Client: The binder covers a mostly helical patch of a DUF6884 domain-containing protein, where arginines, lysines and a histidine lie near a methionine.

Target sequence: MLRKRIALVTACGNKKEETPQKAWKLYKSARVRHLYRRSKELNLPFFIISAKYGLISADEVIEPYNAVMTDEKCEELKEKILSKLKDFDVIIYYRGGARKTYLDCISEVAKELGKELIVFGYGNMGDIGKLADILEEYGER

Starting 83-residue minibinder: SEFYRRIEEVLRRHGIDPAIADDFMRKLREIMAKGLDYEDAMYEMYEALVVAAKANGATPKTFNEMLSEMGEALAEHMRRLNQ

Here is the predicted structure of the unmutated complex.
């Protein structure tokens, strides 16, 4: 049975550290940092959708910035986001209170690529624990 | 208050040393006194829990369980404050 290629995605945080560093540490966000920790435990590729950089690896070094996702920004970044996601079969998106425009952007890209999108995280960080259960459905963990 | 009692119970149930738990609770009271929104309060609480878990030698499983329970407690507490 072919193994599905799965990407974990979440939105960037609003508040950022003041100096360049790896994306997962740049954002002052428990959501981003805990998802990074879980992604390493589960050997799961983790990307952050940014209103400036598009879809970036959590381990990529980036500069701090001030931008929030809009429909216009998503359209400007769409080609970059499509390019990054084309190699995955399933996109797991953790919502966790980020602006809806980030989810809207990923949803449009997933639809254009014909990729499966699974959205979870509807309240607090307690539901990050469901990530392992979601992976089990796809034979990964 | 009920919130702090819940957090203390989470620490106790997961075997956190009482001295480490007391230090965490002191930090938590300072965090809550700042009047932060959920996202900012949760970030500071998360960072404090990382320190406590490391000092205690907690496993990743234990850390994840405590974080989940504390995140739910904070969300519920802050919802009540906004009513």
């Amino acid at each position: 049975m072919l193994r599905k290629r799965i990407a974990l995605v979440t939105a960037c945080g609003n508040k950022k550290e003041e100096t360049p560093q790896k994306a997962w540490k740049l954002y002052k966000s428990a959501r981003v940092r805990h998802l990074y920790r879980r992604s390493k435990e589960l050997n799961l590729p983790f990307f952050i959708i940014s209103a400036k950089y598009g879809l970036i690896s959590a381990d990529e070094v980036i500069e701090p910035y001030n931008a929030v996702m809009t429909d216009e920004k998503c359209e400007e970044l769409k080609e970059k986001i499509l390019s990054k996601l084309k190699d995955f079969d399933v996109i797991i998106y953790y919502r966790g209170g980020a602006r809806k425009t980030y989810l809207d952007c990923i949803s449009e890209v997933a639809k254009e690529l014909g990729k499966e999108l699974i959205v979870f995280g509807y309240g607090n960080m307690g539901d990050i624990g469901k990530l392992a259960d979601i992976l089990e459905e796809y034979g990964e963990r | 208050s009920e919130f702090y009692r819940r957090i203390e119970e989470v620490l106790r149930r997961h075997g956190i040393d009482p001295a480490i738990a007391d230090d965490f609770m002191r930090k938590l009271r300072e965090i809550m006194a700042k009047g932060l929104d959920y996202e900012d309060a949760m970030y500071e609480m998360y960072e404090a829990l990382v320190v406590a878990a490391k000092a205690n030698g907690a496993t990743p499983k234990t850390f994840n369980e405590m974080l989940s329970e504390m995140g739910e407690a904070l969300a519920e507490h802050m919802r009540r404050l906004n009513q």

How do the two meet?

Consultant: Through the binder's third and fourth helices. On helix 3, Y43 and Y46 lie against the target's stretch from K28 to H34, while D40 and E47 pair with target K15 and R33. On helix 4, F63, N64 and L67 gather around target H34. All structures and binding effects here, however plausible, are predictions rather than measurements.

Client: What's the predicted effect of the binder mutation L67->N on binding?

Consultant: Negative. L67 rests against target H34 and M125. Asparagine keeps H34 and hydrogen-bonds to it, but loses M125. Although binder Y46 gains a hydrogen bond to target R37, the new polar contacts apparently can't replace the hydrophobic one. The starting design remains the current lead.

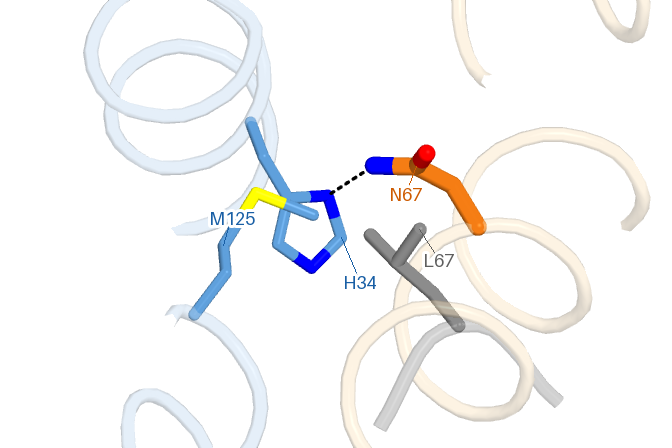
L67->N beside target H34 and M125, with the old side chain gray, the new one orange and target residues blue. Dashes in these pictures mark polar contacts in a single prediction; a bond that most other predictions lack is treated as absent in the text.

Client: Is N64->D expected to improve binding?

Consultant: Yes, greatly. On helix 4, N64 touches target H34 and hydrogen-bonds to E41. Aspartate gives up E41, but forms a salt bridge with target R38, hydrogen-bonds to H34 and touches G129. Binder Y46 also gains hydrogen bonds to H34 and R37. A negative charge of nearly the same shape seems well suited to this basic surface. This mutant becomes the current lead.

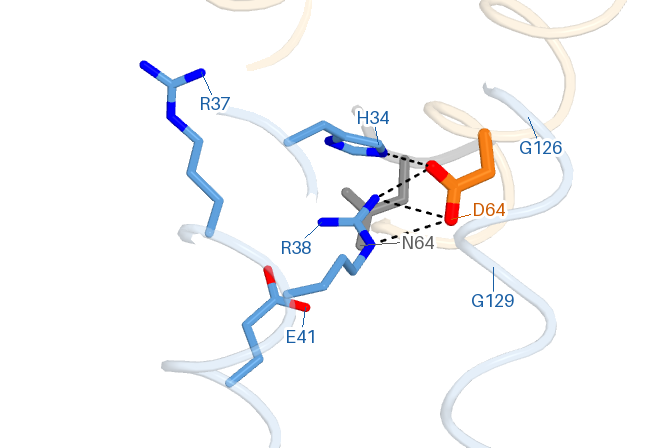
N64->D with target H34, R37, R38, E41, G126 and G129.

Client: Tell me if G71->T compromises predicted binding.

Consultant: It doesn't; it strengthens it. G71, further along helix 4, has no side chain and makes no lasting contact. Threonine reaches the target's loop residue N124, probably filling unused space, and binder D37 picks up a salt bridge with target K15. The current lead now carries D64 and T71.

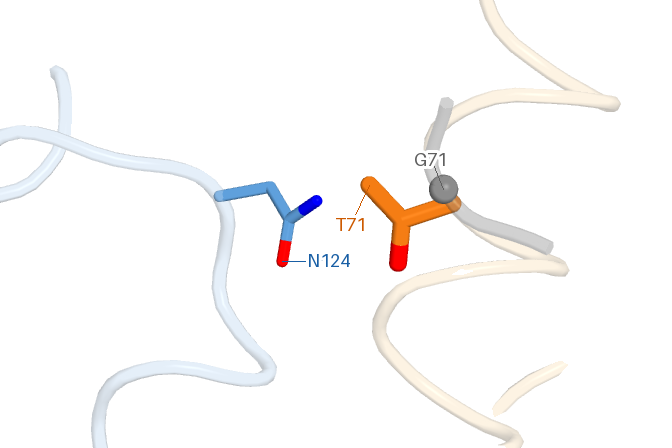
G71->T beside target N124.

Client: Is the V50->E mutant predicted to be an improvement on the current lead?

Consultant: No, a step backward. V50, on helix 3, leans on target R37. Glutamate forms salt bridges with both R33 and R37, but binder E47 loses its own bridge to R37, and Y43 loses its packing against R33. The new acid may simply compete with a neighbor for the same arginines. V50 stays.

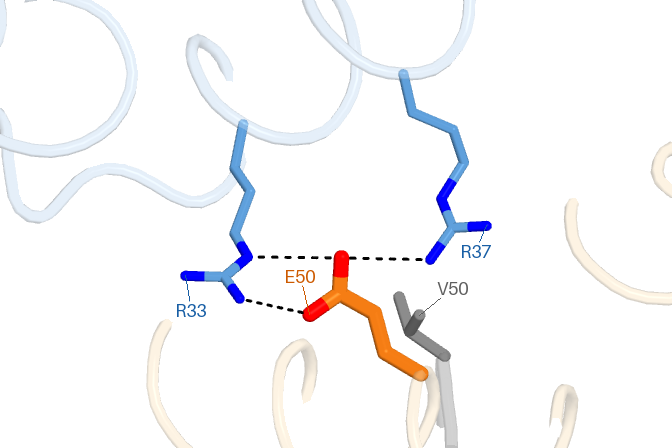
V50->E with target R33 and R37.

Client: How does L67->D fare against the current lead in the predictions?

Consultant: It fares much worse. In the current lead, leucine fits against target H34, M125 and G126. With aspartate, no reliable binding arrangement emerges, so there are no new contacts to describe. Burying a charge beside methionine is probably costly, even on a basic target.

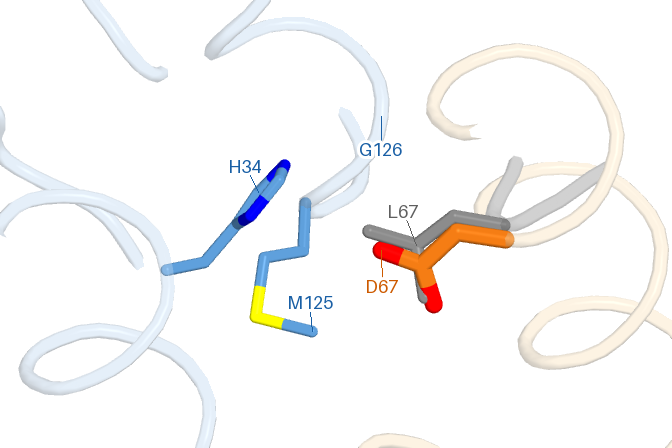
L67->D laid onto the earlier design's pose, with target H34, M125 and G126.

Client: What's the computed effect of Y46->E?

Consultant: Strongly negative. From helix 3, the tyrosine lies against target A30, R33 and H34 and hydrogen-bonds to H34 and R37. The glutamate mutant can't be placed on the target with confidence. An acid might seem a match for those arginines, but it presumably can't replace the ring's broad surface.

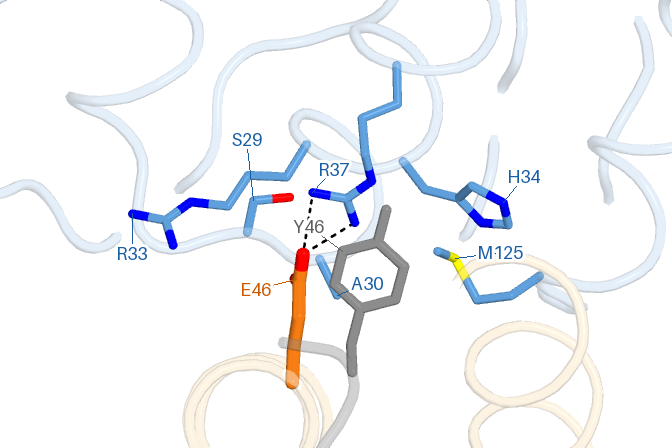
Y46->E with target S29, A30, R33, H34, R37 and M125.

Client: Does F63->Y improve modelled binding?

Consultant: No, it makes binding much worse. Both rings sit against target H34 from helix 4, so the contacts don't explain the drop. Possibly the added hydroxyl is crowded or buried without a partner. F63 stays.

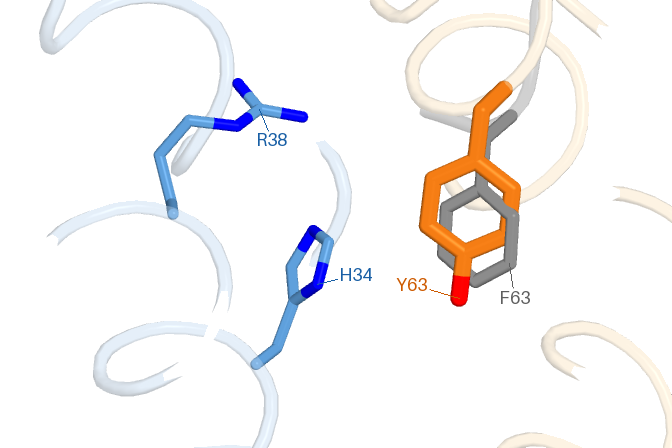
F63->Y with target H34 and R38.

Client: Is Y43->R predicted to compromise binding?

Consultant: No, it strengthens it. Y43, on helix 3, covers target K28, S29 and R33 and hydrogen-bonds to R33. Arginine keeps the K28 contact and hydrogen-bonds to that residue's backbone, while bringing its charge close to the positive K28 and R33. The backbone bond may outweigh the repulsion, though the contacts don't fully account for the gain. R43 joins D64 and T71 in the current lead.

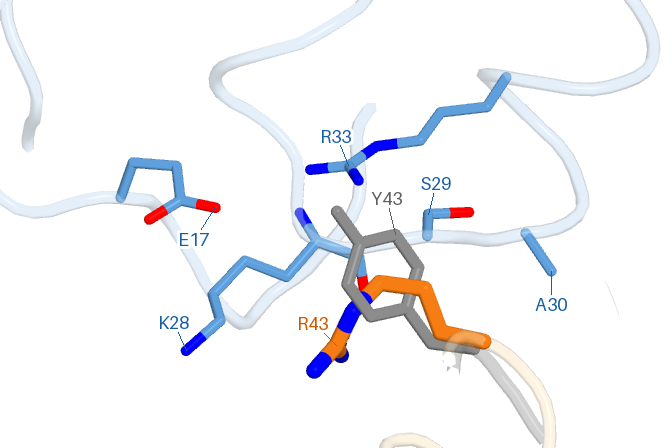
Y43->R with target E17, K28, S29, A30 and R33.

Client: Would L67->Y be a predicted improvement on the current lead?

Consultant: No, a large step backward. Tyrosine keeps target H34 but loses the leucine's contacts with M125 and G126. Binder Y46 also loses M125 and its hydrogen bond to the H34 backbone. The ring is likely too bulky for this spot and disturbs its neighbors.

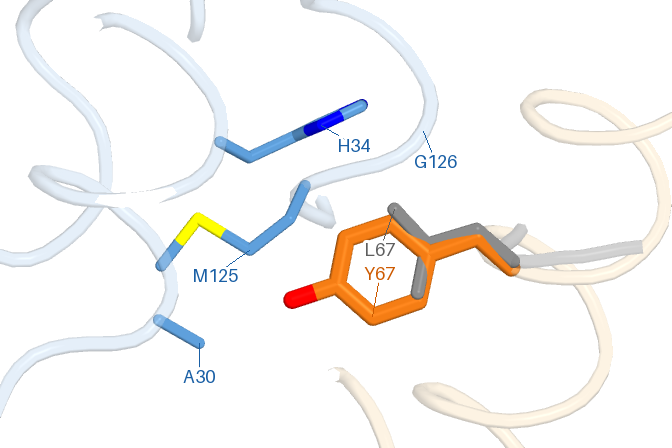
L67->Y with target A30, H34, M125 and G126.

Client: Briefly, how is Y46->R expected to fare?

Consultant: Far worse. In the current lead, Y46 spans target A30, R33, H34 and M125, with hydrogen bonds to R37 and to both the side chain and backbone of H34. Arginine yields no dependable model of the complex. With both charges doing badly here, the neutral ring looks important.

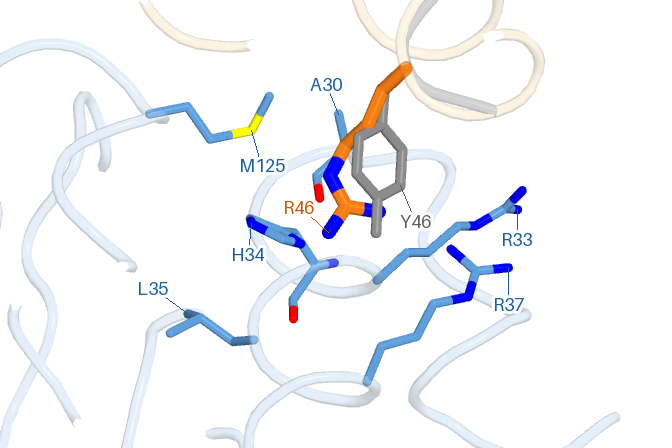
Y46->R laid onto the earlier design's pose, with target A30, R33, H34, L35, R37 and M125.

Client: And the predicted effect of Y46->I?

Consultant: Strongly negative. Of the tyrosine's partners, isoleucine keeps only target M125, and it makes none of the hydrogen bonds. Binder E47 also loses its salt bridge to target R33, and S68 its backbone hydrogen bond to N124. Hydrophobicity alone seems insufficient: the site probably needs tyrosine's reach and hydrogen bonding too. Y46 stays.

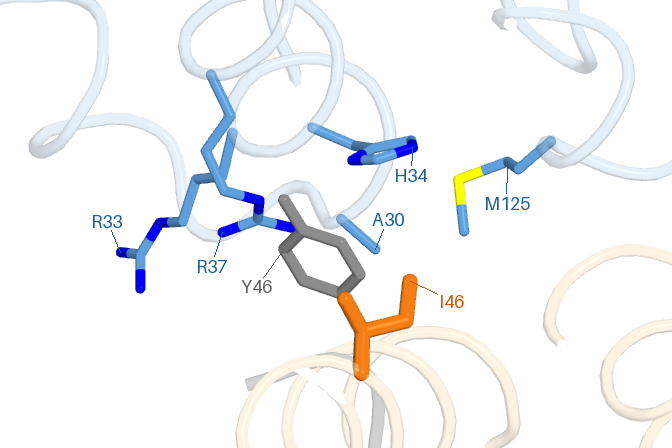
Y46->I with target A30, R33, H34, R37 and M125.

Client: Does the binder's K34->S improve predicted binding?

Consultant: No, it's roughly neutral. This position is on helix 2, and neither lysine nor serine has a steady contact with the target, which likely explains the indifference. The current lead keeps K34.

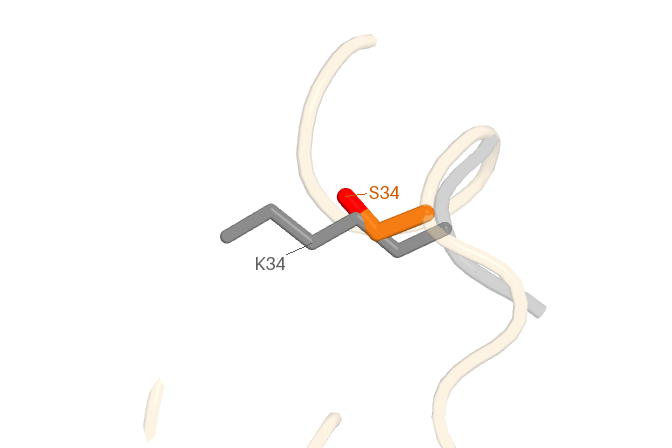
K34->S, with no target residue close enough to be drawn.

Client: Tell me if L67->I compromises binding in the model.

Consultant: No, binding is about intact. Isoleucine loses the leucine's contacts with target H34 and G126 but keeps M125. Asparagine and tyrosine do the reverse, keeping H34 and losing M125, and both fare worse. That suggests an aliphatic side chain against the methionine is what counts. With no clear gain, L67 stays.

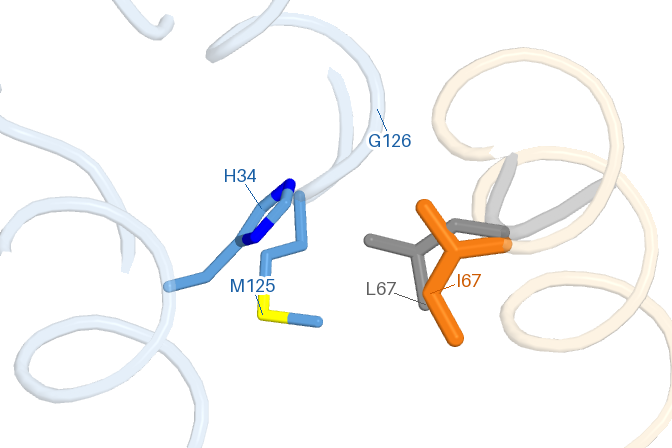
L67->I with target H34, M125 and G126.

Client: Is D64->E predicted to improve on the current lead?

Consultant: No, it's a step backward. Glutamate retains the aspartate's salt bridge to target R38, hydrogen bond to H34 and contact with G129, and adds packing on H34. However, binder P60 loses its backbone hydrogen bond to R38, and L67 no longer touches G126. The extra methylene may nudge helix 4 out of place, so the mutation isn't kept.

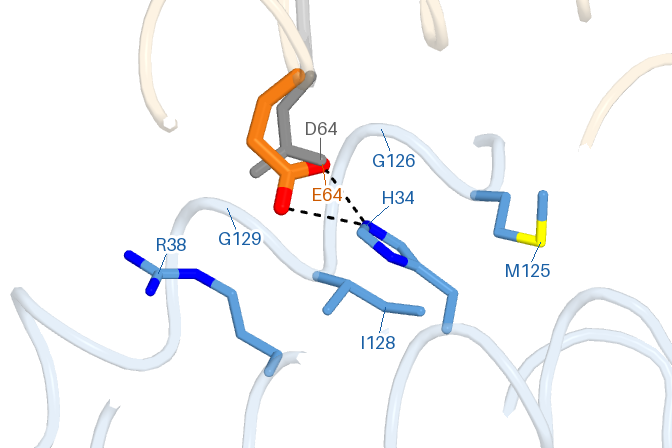
D64->E with target H34, R38, M125, G126, I128 and G129.

Client: How does P60->D compare in the predictions?

Consultant: It fares about equally. P60, on helix 4, hydrogen-bonds to target R38 through its backbone. Aspartate instead rests against R38 and forms a salt bridge with it, but also comes close to the target's negative E41. The gains and losses may cancel, and P60 stays.

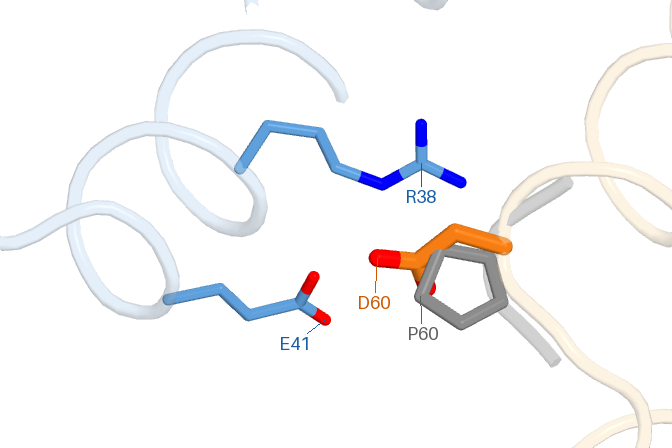
P60->D with target R38 and E41.

Client: What's the expected effect of E47->Y on binding?

Consultant: Negative. From helix 3, E47 forms salt bridges with target R33 and R37, whereas tyrosine only lies against R33. Neighboring binder Y46 also loses its R33 contact and its hydrogen bonds to R37 and the H34 backbone. The acid appears both to pair with the arginines and to help seat Y46, so it stays.

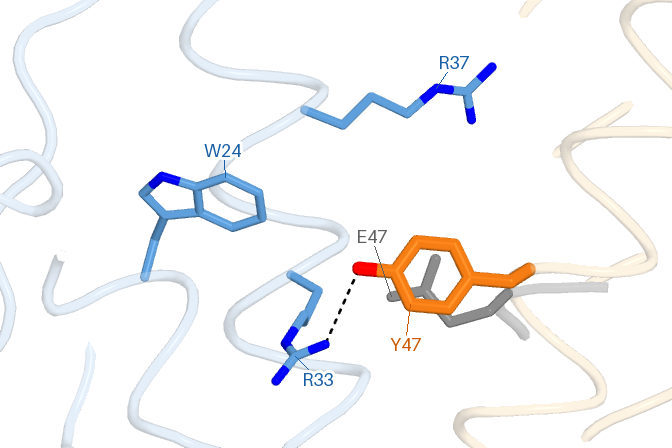
E47->Y with target W24, R33 and R37.

Client: Which design comes out best overall?

Consultant: The one combining N64->D, G71->T and Y43->R. It is predicted to bind far better than the start, with a confidently modelled interface.

Final sequence: SEFYRRIEEVLRRHGIDPAIADDFMRKLREIMAKGLDYEDAMREMYEALVVAAKANGATPKTFDEMLSEMTEALAEHMRRLNQ

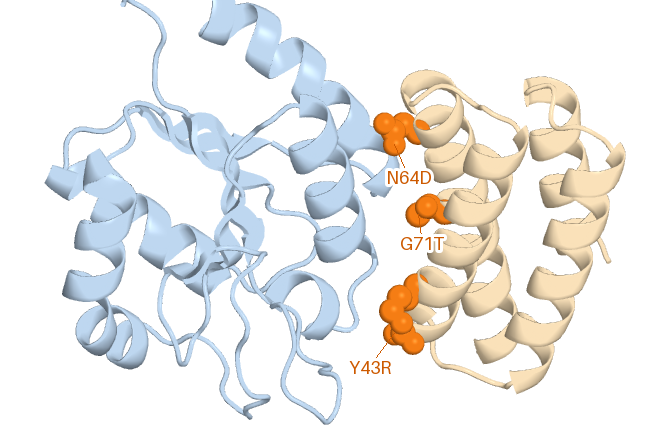
The final complex, with the target pale blue, the binder pale orange and the side chains that differ from the start as orange spheres.

Client: So what does this target want from a binder?

Consultant: The predictions favor a close-fitting core around target H34 and M125: tyrosine at binder position 46 for packing and hydrogen bonds, phenylalanine at 63, and leucine or isoleucine at 67. Around that core, they favor well-placed acids, with the short aspartate at 64 for target R38 and glutamate at 47 for R33 and R37. Binder D37 and D40 also pair with target K15, though no mutant tests them. At the edges, threonine at 71 reaches target N124, arginine at 43 bonds to the K28 backbone, and valine at 50 rests on R37.

They disfavor trading the tyrosine at 46 for a charged or aliphatic side chain, putting polar or bulky residues at 67, adding a hydroxyl at 63, lengthening the acid at 64, and swapping the acid at 47 for a ring. Extra negative charge isn't automatically useful on this basic surface either: it brings no predicted gain at 60, near target E41, and a loss at 50, where binder E47 already engages the same arginines.